Biochemist: The target is a bacterial CENP-V/GFA domain-containing protein, with this sequence: MIERVATCRCGQLTATCRGEPVRVSVCHCLACQKRTGSAFGAQARWADDNVALSGNAKEWARTADSGNRITYRFCPECGSTVTYTIENWPGVTALPYGAFAGTDMPAPGFSVYDDRRHPWVDILGDDVKRSTSEGARKQPSLDLLGKKD

The starting minibinder is: QSPREAVKIMKELLKLLEKMEKESKNEKEKKVLKAIREELFEEMILFDQEEPFNEKAFRKFMKNFKETIELFEKVFGVKVPEELKELIKKALQ

Predicted complex (target, then binder):
């Protein structure tokens, strides 16, 4: 079984992820840019049962506009976030893509909030599912129903 | 619509779609229902980000969702549960 290890900057907080991620995505929204301090957010998601955290973590939680609690686990020694969860999302843990630096991670399959994307950023791939703040540009359900936009 | 109510409606729609998918005996119908459910799940994720709630985008998505459900009924010659239509109507208020 494939394992991938996410680590904080200093290495003491790790998350061992078993098997392939269920989703890898890039988010261009302004909140993700501010949260990560980067030109865009990038994250991978695994089923909770496939993520094992080791080391010393602190939690910080906030309430989203929806009323859902979002809990971040970060390294108190270096400040790096290693996992986060959303209360009502059944059974998935999100991890920053960058916590897997130096490993063989799959490329993103999703690029969301593309209307917030910096003009010098391009997420490559014909199969990448793209959406803006106004929704997806493709609807697979409509293709399956035989309707074209 | 408040962001709390919008997410509540979307969660209920997800439950109904999941049930319809499980109960369907038509493989093509199941594939379409799965795609619709995944599209709704993606939209719900967007509303739980740190971005402020975008009511206009929510309404546009729900309008497209309504049209998708109507086309689904037409293509397969079936009716979706009335509760699903009521949730769509509530979302579009």
């Amino acid at each position: 079984m494939i394992e991938r290890v996410a680590t904080c900057r200093c290495g003491q907080l790790t998350a061992t992820c078993r098997g392939e991620p269920v989703r890898v995505s890039v988010c261009h929204c302004l909140a993700c840019q501010k949260r990560t301090g980067s030109a865009f957010g990038a994250q991978a998601r695994w089923a909770d049962d496939n993520v094992a955290l080791s080391g010393n973590a602190k939690e910080w939680a906030r309430t989203a506009d929806s009323g859902n609690r979002i809990t971040y686990r970060f390294c108190p020694e270096c400040g790096s976030t290693v996992t986060y969860t959303i209360e009502n999302w059944p059974g998935v843990t999100a991890l920053p893509y960058g916590a897997f630096a130096g490993t063989d991670m799959p490329a993103p399959g999703f690029s969301v909030y593309d209307d917030r994307r910096h003009p010098w950023v391009d997420i490559l791939g014909d199969d990448v599912k793209r959406s803006t703040s106004e929704g997806a540009r493709k609807q697979p359900s409509l293709d399956l129903l035989g309707k074209k936009d | 619509q408040s962001p709390r109510e919008a997410v509540k409606i979307m969660k209920e729609l997800l439950k109904l779609l999941e049930k319809m998918e499980k109960e369907s005996k038509n493989e093509k119908e199941k594939k379409v229902l799965k795609a619709i459910r995944e599209e709704l799940f993606e939209e719900m994720i967007l509303f739980d980000q740190e971005e402020p709630f975008n009511e206009k985008a929510f309404r546009k998505f729900m309008k497209n969702f309504k049209e998708t459900i109507e086309l689904f009924e037409k293509v397969f010659g079936v009716k979706v549960p009335e509760e699903l239509k009521e949730l769509i109507k509530k979302a579009l208020q």

Structural biologist: Every structure and binding change here is a computational prediction, not an observation.

Biochemist: Would K31P with E50Q be expected to mature affinity?

Structural biologist: No, predicted affinity stays about flat, so the starting sequence remains the working design. In the binder's second helix, Pro31 only grazes the target's Leu144, which lysine rested against. In the following loop, Gln50 gives up glutamate's salt bridge to the target's Arg62 and hydrogen bond to Tyr72, but bonds to Tyr113, perhaps in compensation.

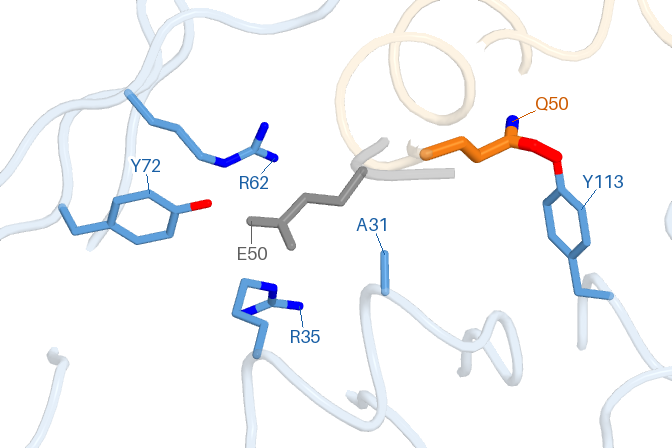
E50Q is shown near the target's Arg62, Tyr72 and Tyr113, with the old side chain gray, the new one orange and target residues blue. In every panel, a dashed line is a polar contact in that particular model; the text counts only contacts that most of the models share.

Biochemist: Are L46I and D48G together likely to harm binding?

Structural biologist: No, they are predicted to help, and both enter the working design. At the end of the binder's second helix, Leu46 touched the target's Val112 and Tyr113. Ile46 keeps Tyr113, adds a backbone hydrogen bond to it, and reaches Ser131, Ser133 and Gly135. Gly48 sheds aspartate's contacts with the target's Asn68 and Trp89 but bonds to Ser66 through its backbone. The helix end may settle better, though neither swap can take sole credit.

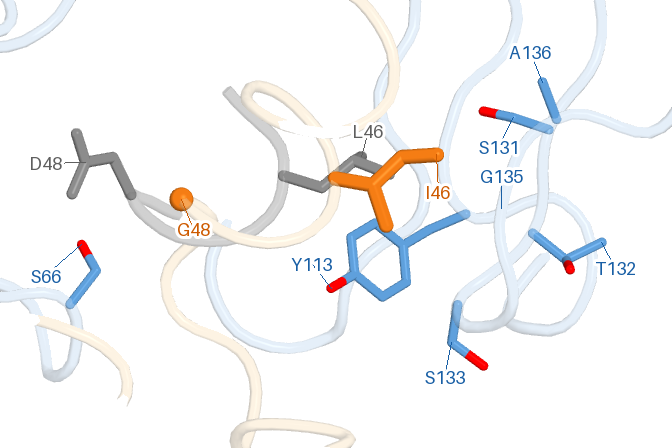
L46I and D48G are shown with the target's Ser66, Tyr113, Ser131, Ser133 and Gly135.

Biochemist: Should a variant with R4N and E50Q bind less or more avidly than the working design?

Structural biologist: Far less avidly, by prediction. The binder's Arg4, in the first helix, lay against the target's Ser66, and its Glu50 paired with Arg62. The variant cannot be placed reliably, so there are no new contacts to interpret. E50Q was tolerated earlier, but with a different partner and background, so I cannot single out either swap.

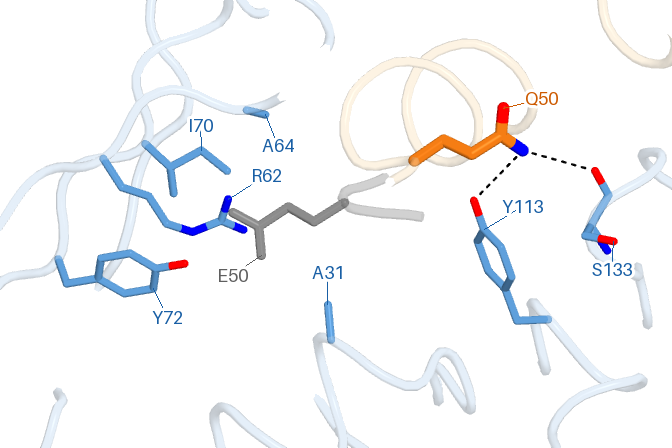
E50Q is shown with the target's Ala31, Arg62 and Ala64.

Biochemist: Would V7N with F61N count as affinity-maturing?

Structural biologist: Yes, modelled affinity improves, and both are kept. In the binder's first helix, Asn7 preserves valine's contact with the target's Ser66 and adds hydrogen bonds to Asn68 and Asn88. In the third helix, Phe61 had no stable partner, whereas Asn61 bonds to the backbone of the target's Glu134. Small amides plausibly suit these polar loops better than hydrophobic side chains.

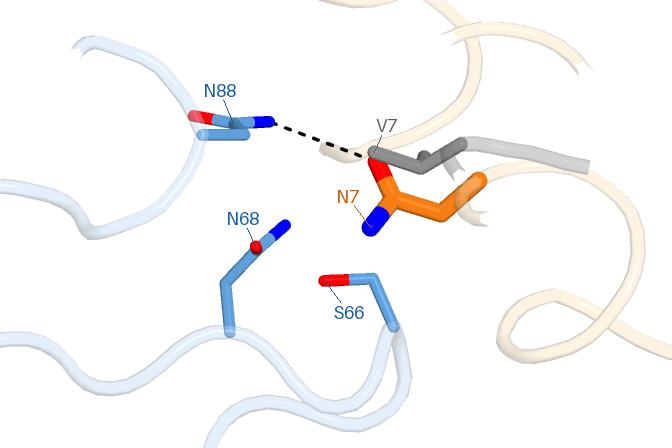
V7N is shown with the target's Ser66, Asn68 and Asn88.

Biochemist: Is F41D with I45L likely to be harmful?

Structural biologist: Yes, predicted binding weakens, and the pair is dropped. The binder's Phe41 and Ile45, a turn apart on the second helix, both lay against the target's Trp89. Leu45 still does, but Asp41 finds no lasting contact. A small charged group is probably a poor substitute for an aromatic ring beside tryptophan, though the leucine may also contribute.

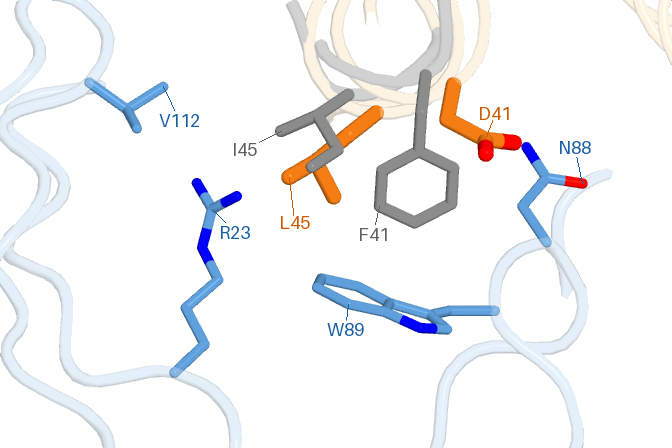
F41D and I45L are shown with the target's Arg23, Asn88, Trp89 and Val112.

Biochemist: Does the E43D variant bind less or more avidly?

Structural biologist: More avidly in the prediction, and it becomes the working design. The binder's Glu43, on the second helix, had no consistent partner, while Asp43 forms a salt bridge with the target's Arg137. The charge is unchanged, so the shorter side chain presumably positions it better.

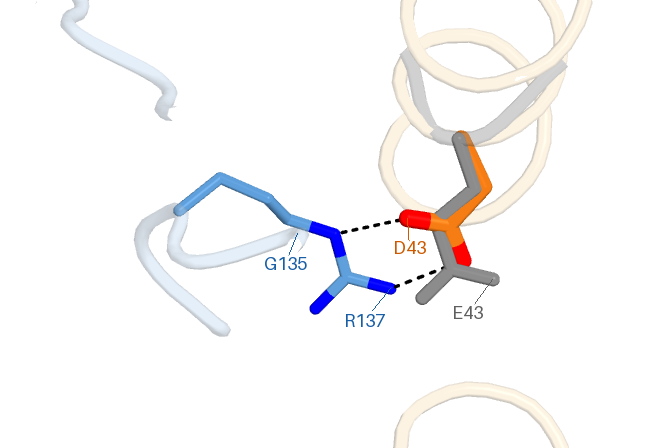
E43D is shown with the target's Gly135 and Arg137.

Biochemist: Would Q49L mature affinity?

Structural biologist: No, it erodes computed affinity and is set aside. The binder's loop residue Gln49 lay against the target's Cys29 and Tyr113. Leucine moves to Ile70, Ile86 and Trp89, with a backbone bond to Arg62, while the binder's Glu51 stops resting on the target's Leu30. The new hydrophobic contacts look attractive, but may draw the loop from a better position.

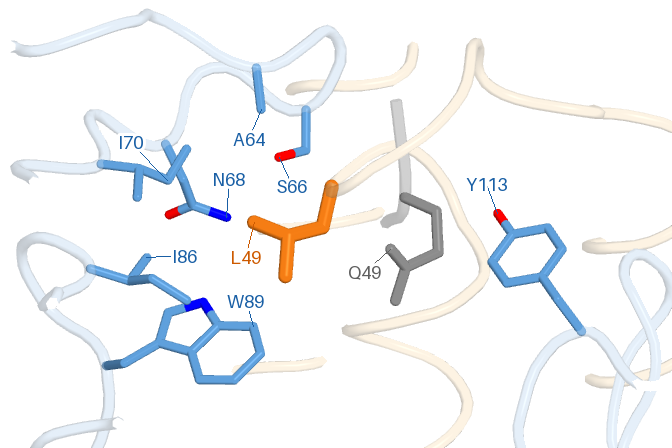
Q49L is shown with the target's Ile70, Ile86, Trp89 and Tyr113.

Biochemist: Is Q49L likely to be harmful when paired with T68I?

Structural biologist: Yes, binding is predicted to weaken, so neither stays. Leu49 shifts as before. On the binder's third helix, Thr68 hydrogen-bonded to the target's Gln139. Isoleucine has no hydroxyl for that, though it keeps Leu142 and reaches Lys138. Since Q49L was unfavorable alone, we learn only that T68I does not rescue it.

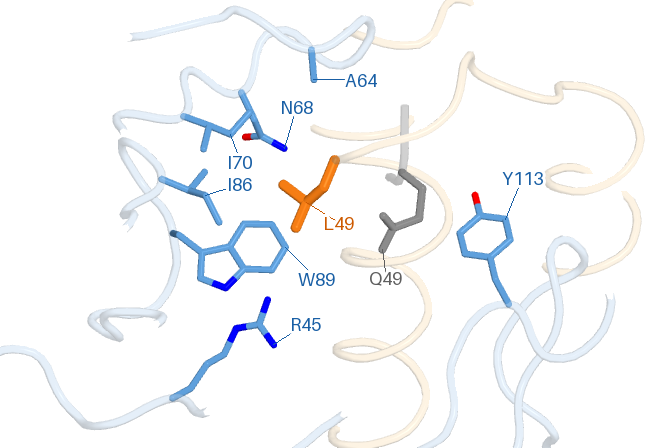
Q49L is shown with the target's Ala64, Ile70, Ile86, Trp89 and Tyr113.

Biochemist: With D43E and N61Y, is binding less or more avid?

Structural biologist: Less avid, as modelled, so the working design stands. The binder's Glu43 trades the salt bridge with the target's Arg137 for a bond to the Ala136 backbone. Its Asn61, by now bonded to the target's Gly135 backbone, becomes a tyrosine with no persistent contact. Both results fit the earlier hints that this target loop prefers short polar partners.

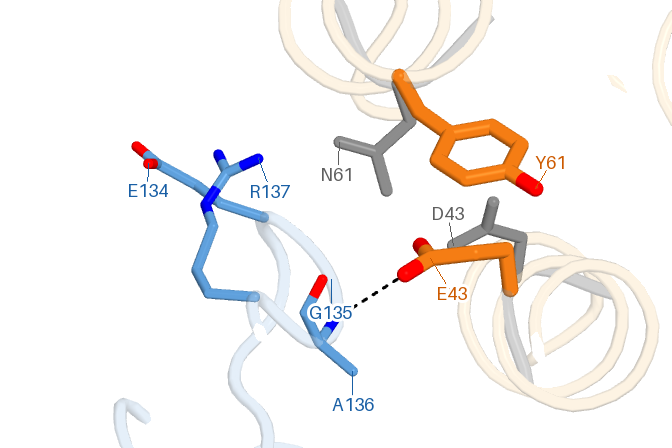
D43E and N61Y are shown with the target's Glu134, Gly135, Ala136 and Arg137.

Biochemist: Would E50R with E51T be an affinity-maturing change?

Structural biologist: No, predicted affinity falls sharply, and both are discarded. The binder's Glu50 and Glu51 formed salt bridges with the target's Arg62 and Arg116, and Glu51 also bonded to the Leu30 backbone. All that disappears, with Arg50 lying against the target's Cys29 and Tyr113, and Thr51 against Asp65. Turning an acidic loop positive probably mismatches this arginine-bearing surface.

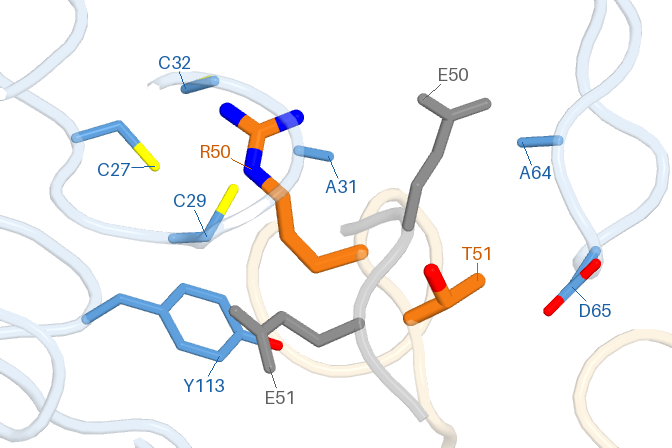
E50R and E51T are shown with the target's Cys29, Ala64, Asp65 and Tyr113.

Biochemist: Is L71I likely to hurt binding?

Structural biologist: Yes, the prediction is weaker binding, so leucine stays. Either residue, on the binder's third helix, touches the target's Leu145 and Lys147, so the contacts do not explain it. Isoleucine's branch near the backbone may suit a helix less well.

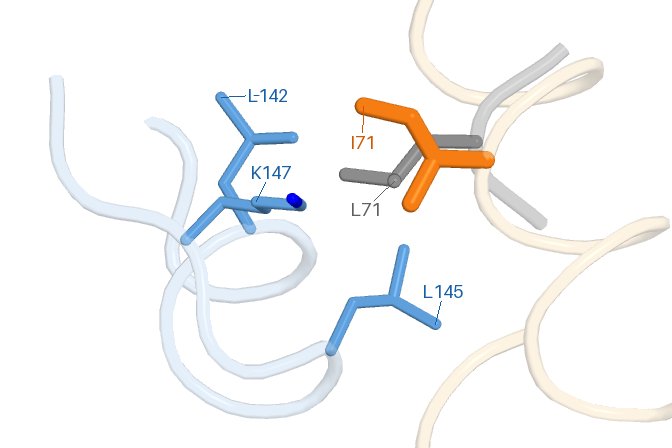
L71I is shown with the target's Leu142, Leu145 and Lys147.

Biochemist: Should K31R with E42D bind less or more avidly?

Structural biologist: Much less avidly, by computation, and neither is retained. The binder's Arg31 only brushes the target's Leu144. Midway along the same helix, Asp42 keeps glutamate's salt bridge to the target's Arg23 and adds Lys129, but loses contact with Phe110. Glutamate's longer carbon chain may matter here, although these changes hardly account for so large a drop.

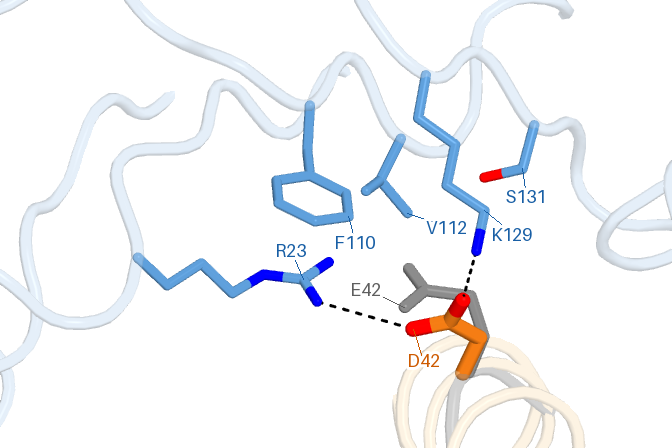
E42D is shown with the target's Arg23, Phe110 and Lys129.

Biochemist: Would I46M with Q49I mature affinity?

Structural biologist: No, modelled affinity declines, and the pair is left behind. The binder's Met46 holds on to the target's Tyr113 but loses Ser131 and Gly135. Its Ile49 leaves the target's Cys29 and Tyr113 for Ile86 and a backbone bond to Arg62. That resembles the shift with leucine, suggesting a similar problem, though either swap could be responsible.

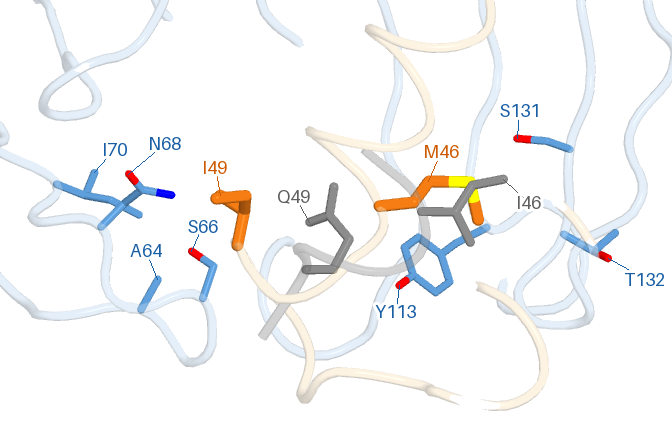
I46M and Q49I are shown with the target's Ile70, Tyr113 and Ser131.

Biochemist: Are K31E and A57S likely to be harmful?

Structural biologist: No, they are expected to be beneficial, and both join the working design. The binder's Glu31 rests on the target's Leu144 just as lysine did. On the third helix, Ser57 keeps alanine's contact with the target's Glu134 and adds a hydrogen bond to its backbone. That hydroxyl offers a plausible explanation, but the charge reversal could also contribute.

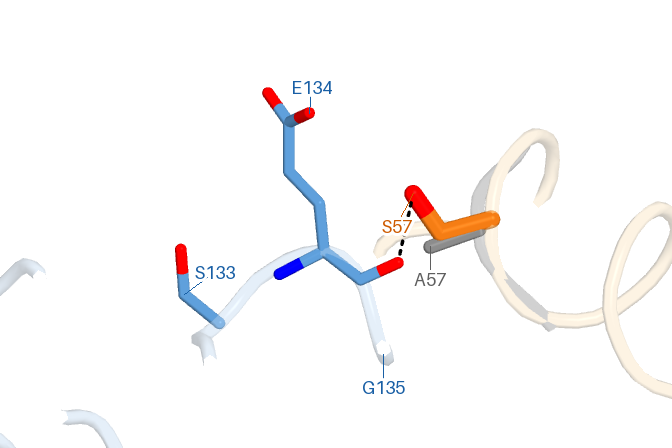
A57S is shown with the target's Ser133, Glu134 and Gly135.

Biochemist: Does the E51F variant bind less or more avidly?

Structural biologist: Far less avidly in the model, so glutamate stays. The binder's Glu51 nestled against the target's Cys29, Leu30 and Tyr113, bonding to the Leu30 backbone and pairing with Arg116. Phenylalanine can make neither polar interaction and merely skims the target's Asp65. As a lone swap, this is good evidence that the site favors glutamate's carboxylate over aromatic bulk.

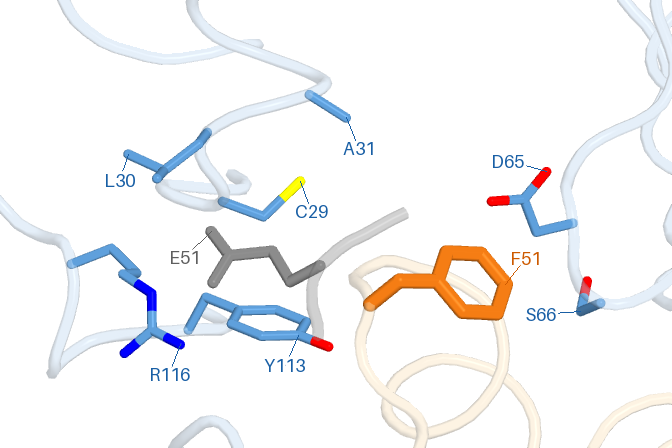
E51F is shown with the target's Cys29, Leu30, Asp65, Tyr113 and Arg116.

Biochemist: Would V32R with I36L be considered affinity-maturing?

Structural biologist: No, predicted affinity drops steeply, and neither is adopted. On the binder's second helix, Val32 touched the target's Leu144 and Leu145, while Arg32 keeps only Leu144. Position 36 stays marginal, grazing the target's Arg137 instead of Ser141. The binder's Glu31 and Ala35 also lose their contacts, so a long charged side chain may disrupt this hydrophobic patch.

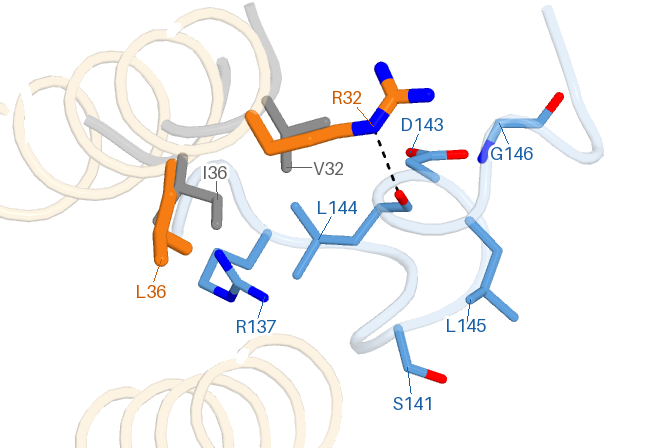
V32R and I36L are shown with the target's Arg137, Ser141, Leu144 and Leu145.

Biochemist: Which design comes out best overall?

Structural biologist: The one carrying V7N, K31E, E43D, L46I, D48G, A57S and F61N. It is predicted to bind far better than the start, with a confidently modelled interface. Its sequence is: QSPREANKIMKELLKLLEKMEKESKNEKEKEVLKAIREELFEDMIIFGQEEPFNEKSFRKNMKNFKETIELFEKVFGVKVPEELKELIKKALQ

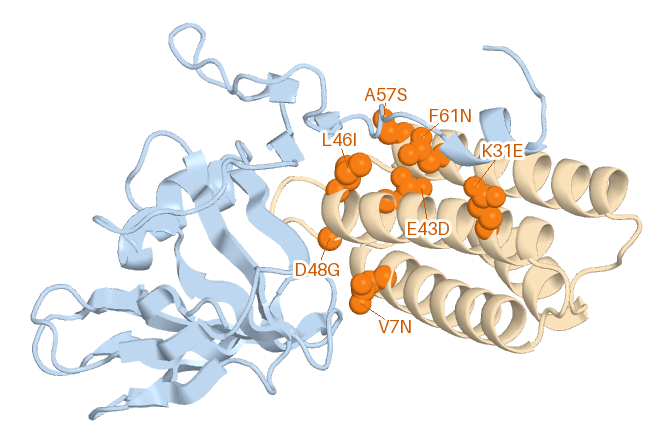
The final complex is shown with the target pale blue, the binder pale orange and side chains that differ from the start as orange spheres.

Biochemist: What does this target want from a binder?

Structural biologist: The predictions favor acids facing the target's arginines: binder Glu42 at Arg23, Asp43 at Arg137, Glu50 at Arg62 and Glu51 at Arg116. Single swaps support positions 43 and 51, while Glu50 proved dispensable in one pairing. They also favor small polar residues against the target's loops, with binder Asn7 near Ser66 and Asn68, and Ser57 and Asn61 along the backbone of Glu134 and Gly135. Binder Glu39 and Thr68 bond to the target's Ser141 and Gln139, respectively.

Hydrophobic side chains belong in particular places: binder Phe41 against the target's Trp89, Ile46 against Tyr113, and Val32, Leu71, Val75 and Phe76 around Leu145. Glycine at binder position 48 accompanies Ile46 well.

The predictions argue against leucine or isoleucine replacing the binder's Gln49, isoleucine at 71 and, above all, losing the acid at 51. From paired swaps, and so less certainly, they also discourage charges at 32 or 41, a shorter acid at 42 and aromatic rings at 61.